Scientist: A tyrosine sits beside a phenylalanine on a helix of our target, the ribosomal silencing factor RsfS from an unclassified Elusimicrobiota bacterium. We start with a nanobody against that site.

Target: MENTTKKIAPITLAKEAARLFWGKKGKKIVVLNVHKLTTIADYIVIGTVESSVQMATVYDFIAAHFKQKGCFQIERQQTKVEQSPNWRIMDYGSVIVNIMTQPTREFYSLEKIWHKARKLTFR

Starting nanobody: QVQLVETGGGLVQAGGSLRLSCVASGGTSSIYTVGWFRQAPGKERDFVAGINLRTSITYYQDSVKGRFTISRDNAKNTVYLQMNSLKPEDTAVYYCKAEVLLPDGSYLFYDVWGRGTLVTVSS

Computed backbone of the complex, before any changes:
């Protein structure tokens, strides 16, 4: 059952997710403004983890934080990147968070898709 | 809609070589990655090798590294898997998979699978 009673501004959600990622020792964390580049989301957050344990820790920490604020992930019917030990996606609608291992991040090179996106500071 | 057809499977003796082809049609400019997977009888489908079509970065499962090579020919919309030094444990149905970008330029993907081609390596 979905709880949607509260909204966080997309930029705030993206920066908070990045700070939480950083707080759990994530590496190479970027926040990309894609608002004018796609209809899928306003911001994309990408960060690197070094182990499956850190992957779970980052994922759970971000999810718990936003759950406490009444923000929940959404499902999209037409597409899904398969969740894996090497890449997990948290889709908050306006903000999509990518938690990736370094080899997977290098292989997919998502930042090259978004080379025109403005990078935001979050610290 | 993207479609994939595998060819090049067959019977080969241990130590031999085969080259598999994955020919793509229908909207091929939207394909972001192509990967080869294999499924031995009674086993789950396993990743073998992948290529990012935008960057040419490749990735290999450890068990095939040094023996298999993934490559591409853009003019023919074809991705190859060169399989050398084949072993009986390489016997499987080999499938190609494409990860296809949505039309709005987003990084969200959907999967397209080929029908598979059988490779049998006899001792």

Colleague: That is the target's Tyr108, next to Phe107. Numbering runs sequentially along each chain, without an antibody scheme. All structures and binding effects here come from a prediction model, not from laboratory measurement.

Scientist: The first round is Ser106Pro, in the binder's CDR3, where serine rests against the target's Ile40. What happens?

Colleague: Computed binding goes down, and no reliable pose emerges. Proline may restrict the loop's backbone unhelpfully. Serine stays.

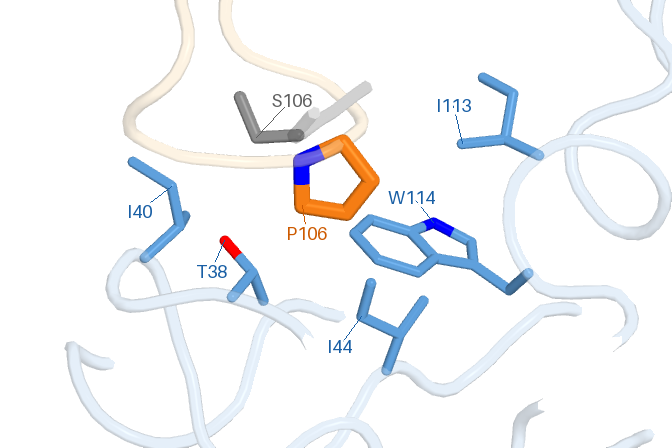
Ser106Pro laid onto the earlier pose near target Ile40 and Trp114, with the old side chain gray, the new one orange and target residues blue. Throughout, dashed lines are the polar contacts of just the one model drawn; the text goes by what most predictions agree on, which may be fewer bonds.

Scientist: And Tyr59Glu, in CDR2? The tyrosine lies against the target's Phe107.

Colleague: It is predicted to strengthen binding and gives us a new working design. Glutamate still touches Phe107, although binder Asp104 loses contact with target Ile40. Perhaps the ring is bulkier than this spot needs.

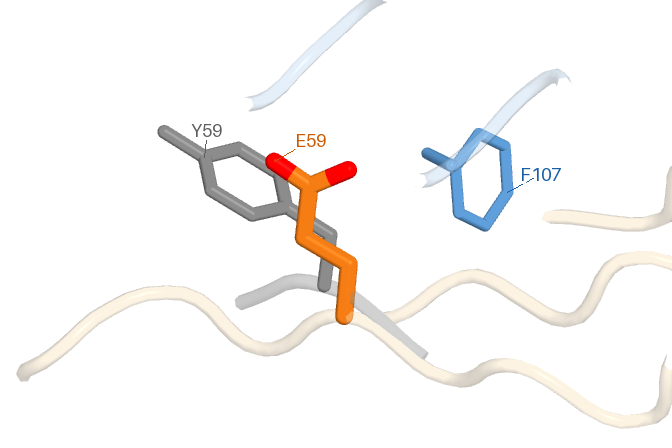
Tyr59Glu beside target Phe107.

Scientist: What about Glu99Thr? This CDR3 glutamate presses against target Tyr108 and hydrogen-bonds to it.

Colleague: Computed binding falls sharply, so glutamate remains. The model cannot place the variant confidently; threonine is probably too short to make that bond.

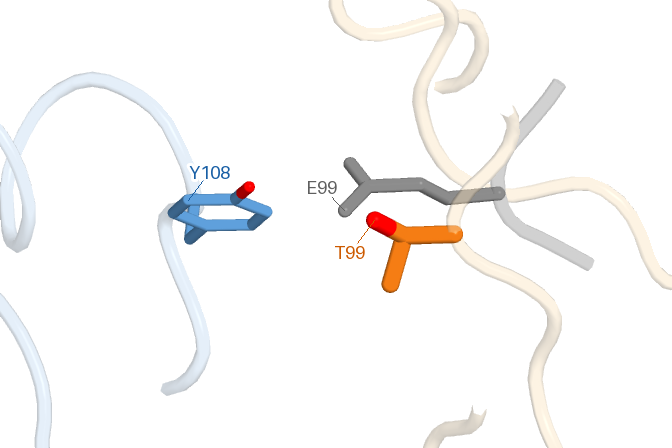
Glu99Thr with target Tyr108.

Scientist: Now Glu59Ser, replacing the glutamate that touches target Phe107.

Colleague: Computed binding is essentially unchanged, and we keep glutamate. Serine also reaches Phe107, suggesting that the earlier gain owes more to removing tyrosine than to adding charge.

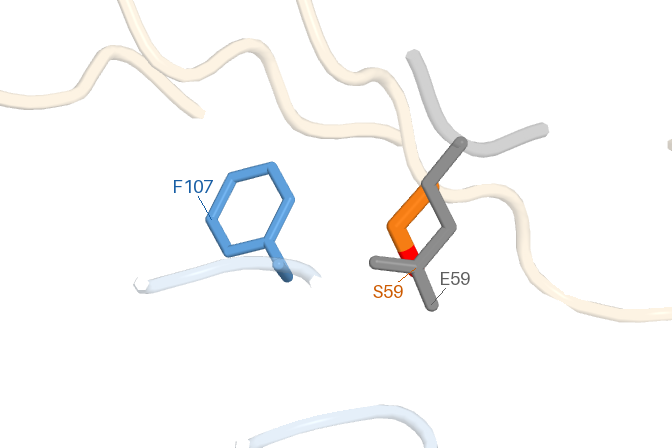
Glu59Ser next to target Phe107.

Scientist: Take Tyr107Glu, in CDR3. The binder's tyrosine nestles among target Ile44, Trp87, Asn98, Leu110 and Trp114, and hydrogen-bonds to Asn98.

Colleague: Predicted binding holds about level, so tyrosine stays. Glutamate loses both tryptophans but keeps Ile44, Leu110 and the Asn98 bond, while binder Leu102 gains contact with target Thr79. Reaching Asn98 with a polar tip may matter more than having a ring.

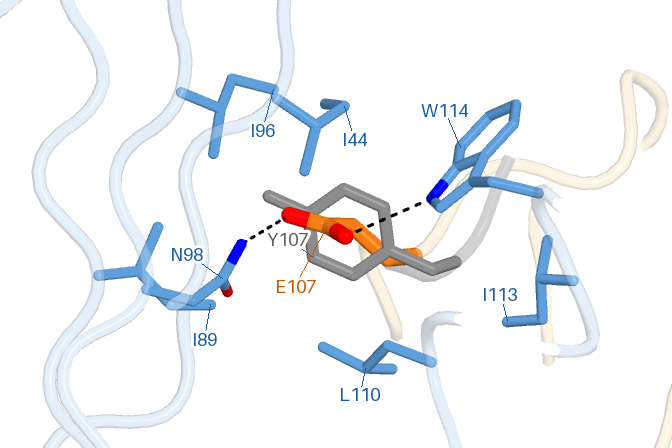
Tyr107Glu among target Ile44, Asn98, Leu110 and Trp114.

Scientist: How does Tyr32Ile fare? This CDR1 tyrosine contacts target Tyr108 and Ile113 and hydrogen-bonds to the backbone of Tyr108 and Ser109.

Colleague: It is computed to be strongly unfavorable and is dropped. No dependable pose is found. Isoleucine lacks both the ring and the hydroxyl, so it presumably cannot reproduce that combination of packing and bonding.

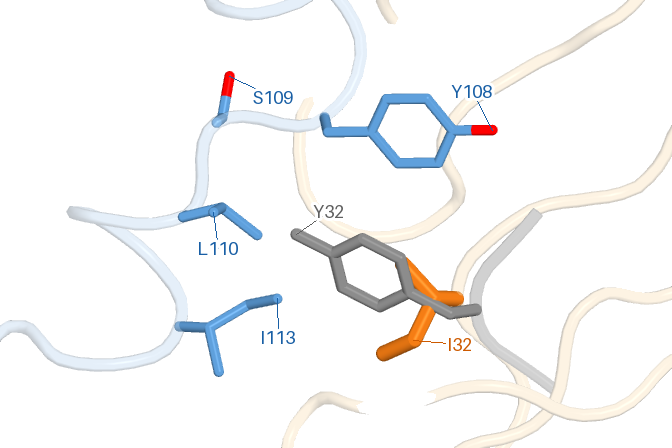
Tyr32Ile near target Tyr108, Ser109 and Ile113.

Scientist: Next is Gly50Val, in CDR2, where glycine only grazes target Phe107.

Colleague: The replacement is predicted to weaken binding, and glycine stays. Valine does pack against Phe107, but it may crowd the ring or neighboring binder residues. An added contact is not automatically a gain.

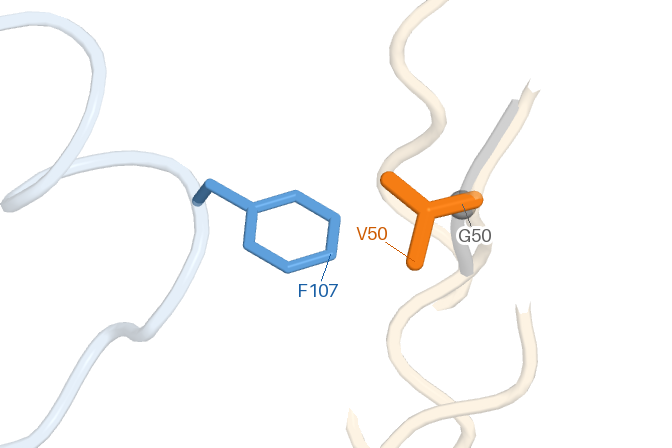
Gly50Val facing target Phe107.

Scientist: And Asn52His, also in CDR2? Asparagine hydrogen-bonds to the target backbone at Phe107 and Tyr108.

Colleague: Computed binding goes down steeply, leaving the pose uncertain. Histidine can form hydrogen bonds too, but its larger ring probably cannot match the small amide's geometry. We retain asparagine.

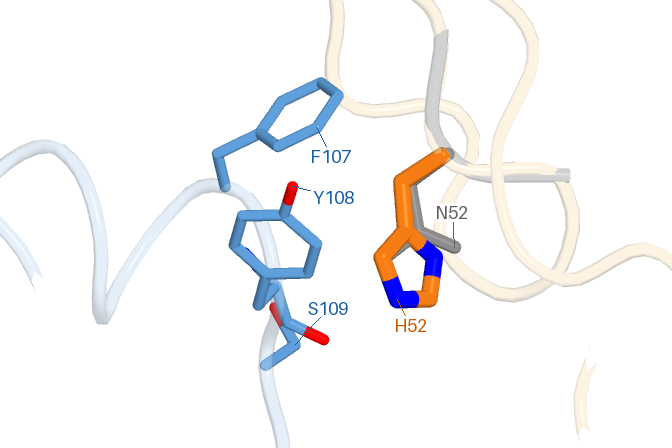
Asn52His laid onto the earlier pose, by target Phe107, Tyr108 and Ser109.

Scientist: What does Glu99Phe do, in place of the glutamate bonded to target Tyr108?

Colleague: It is computed to be unfavorable and is set aside. The pose shifts, with phenylalanine against target Val81, Trp87 and Tyr108. Binder Leu101 and Asp111 gain contacts, but Asn52 and Asp104 each lose a hydrogen bond, and Tyr107 leaves target Trp87. Like threonine, phenylalanine apparently cannot substitute for a long polar side chain.

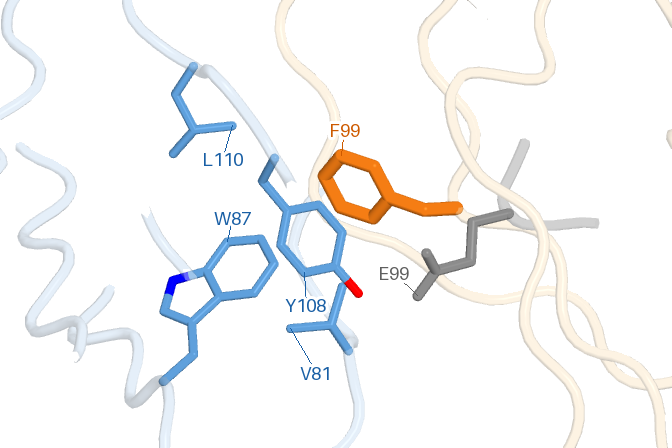
Glu99Phe with target Val81, Trp87 and Tyr108.

Scientist: Consider Asp104Tyr, in CDR3. Aspartate hydrogen-bonds to Thr38 and Thr39 in a target loop.

Colleague: There is little change in computed binding, and aspartate stays. Tyrosine makes only a hydrogen bond from its backbone to Thr38, so aspartate's bonds seem dispensable, perhaps because water can satisfy those threonines.

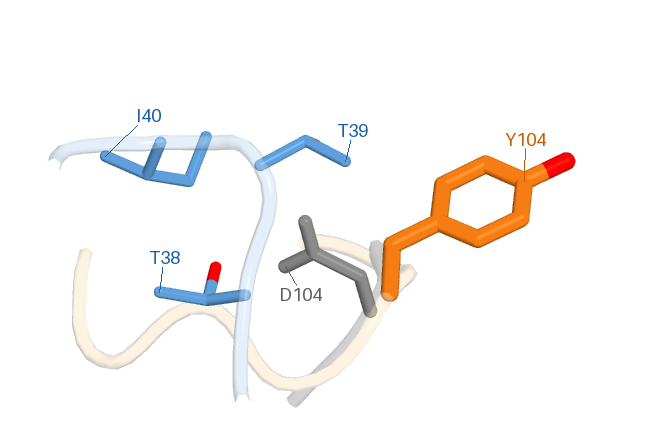
Asp104Tyr by target Thr38 and Thr39.

Scientist: Then Leu102Ile? In the working design, this CDR3 leucine leans on target Gln78.

Colleague: That is computed to be roughly neutral and is not adopted. Isoleucine just brushes Gln78 and Thr79, and binder Tyr107 loses its contact with target Trp87. This polar loop seems indifferent to the swap between hydrophobic shapes.

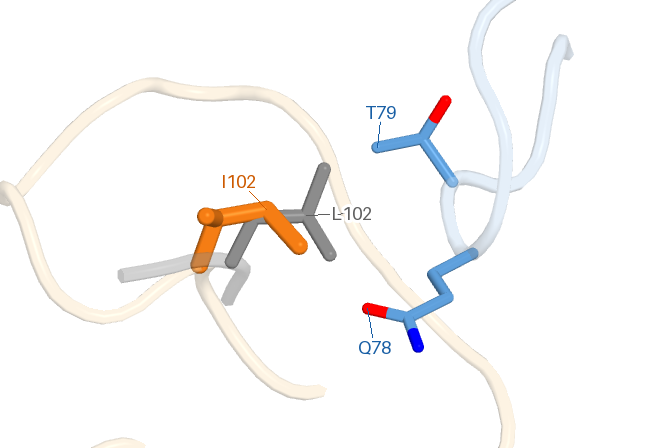
Leu102Ile near target Gln78 and Thr79.

Scientist: And Leu102Gly, which removes that side chain beside Gln78 entirely?

Colleague: Computed binding goes up, and this becomes the working design. Glycine makes no lasting contact with the target, so contacts do not explain the gain. Possibly it lets CDR3 bend in a way that neither leucine nor isoleucine allows.

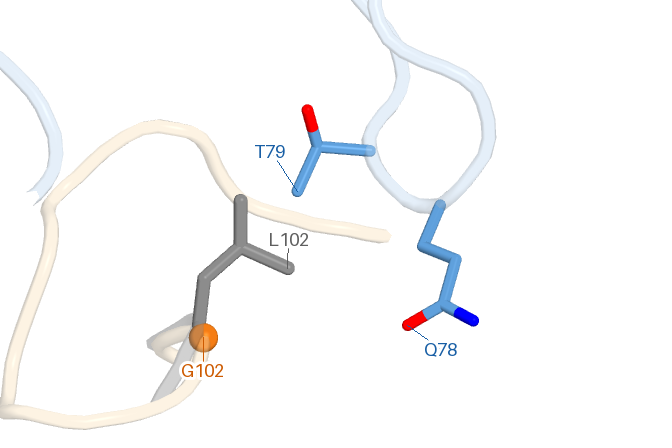
Leu102Gly near target Gln78 and Thr79.

Scientist: With that glycine in place, what about Ser106Pro again? Serine still touches target Ile40.

Colleague: Once more it is predicted to weaken binding, so serine stays. This time there is a pose, with proline against target Trp114 instead. Both results would fit proline constraining the loop.

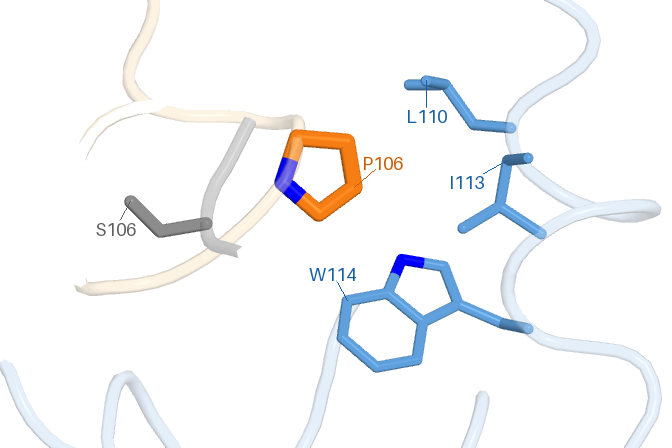
Ser106Pro with the earlier binder laid onto the new pose, near target Leu110, Ile113 and Trp114.

Scientist: How about Phe109His? This CDR3 phenylalanine packs against target Trp87 and Tyr108.

Colleague: Computed binding drops a long way, and we keep phenylalanine. Histidine leaves both aromatic partners and merely skims target Thr79 and Lys80. Its smaller, more polar ring is probably a poor match for that hydrophobic surface.

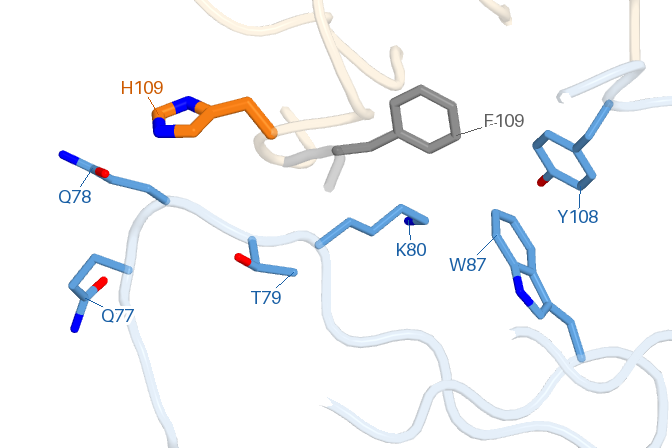
Phe109His with target Thr79, Lys80, Trp87 and Tyr108.

Scientist: Now Arg54Glu, in CDR2. The arginine has no consistent contact with the target.

Colleague: The replacement is computed to be favorable and joins the working design. Glutamate makes no consistent contact either, so the cause is unclear. Reversing the charge might ease longer-range repulsion from target Lys112.

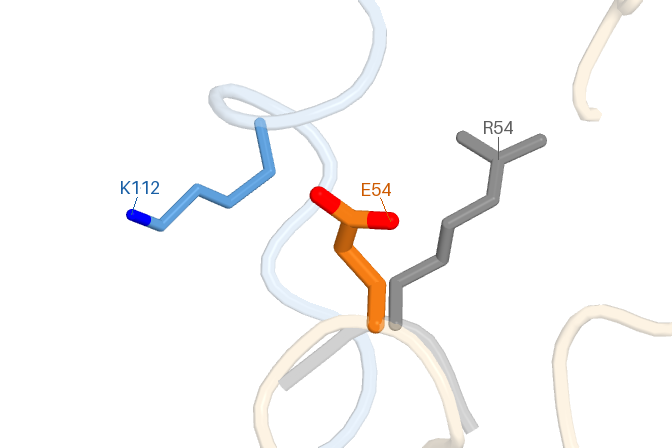
Arg54Glu and target Lys112.

Scientist: And Tyr32Arg? Tyrosine still bonds to the target backbone at Tyr108 and Ser109 and packs against Tyr108 and Ile113.

Colleague: It is predicted to weaken binding greatly, so tyrosine remains. No convincing pose appears. Arginine can donate hydrogen bonds but, like isoleucine, lacks the aromatic ring that probably positions tyrosine's hydroxyl.

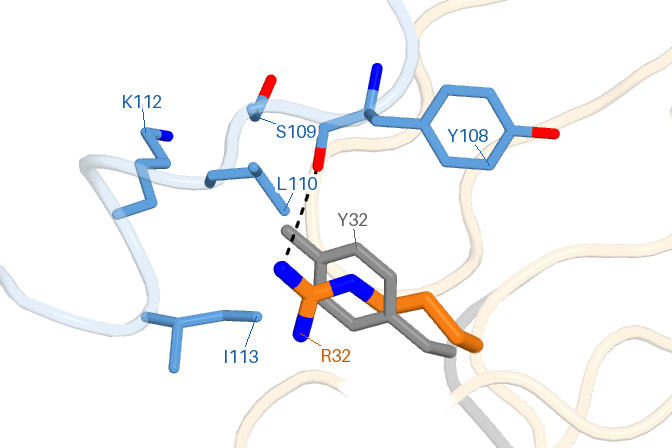
Tyr32Arg near target Tyr108, Ser109, Lys112 and Ile113.

Scientist: Which design is best overall?

Colleague: The one carrying Arg54Glu/Tyr59Glu/Leu102Gly. Its computed binding is far above the start's, although confidence in the modelled interface is only moderate.

Final nanobody: QVQLVETGGGLVQAGGSLRLSCVASGGTSSIYTVGWFRQAPGKERDFVAGINLETSITEYQDSVKGRFTISRDNAKNTVYLQMNSLKPEDTAVYYCKAEVLGPDGSYLFYDVWGRGTLVTVSS

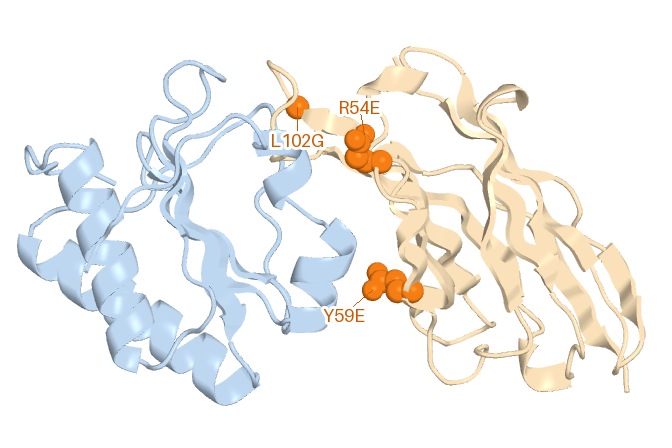
The final complex, with the target pale blue, the binder pale orange and side chains that differ from the start as orange spheres.

Scientist: So what does this target want from a binder?

Colleague: The predictions favor a close fit around its Phe107 and Tyr108. On the binder, that means tyrosine at 32 and asparagine at 52 to bond to the target backbone, and phenylalanine at 109 against target Trp87 and Tyr108. It also means glutamate at 99, which bonds to Tyr108 and, in the final model, forms a salt bridge with target Lys80.

Elsewhere, they favor glycine at binder positions 50 and 102, glutamate or serine at 59, and glutamate over arginine at 54. Position 104 tolerates tyrosine, and 107 tolerates a glutamate that still reaches target Asn98. They argue against proline at 106, extra bulk beside target Phe107, and disturbing binder Tyr32, Asn52, Glu99 or Phe109.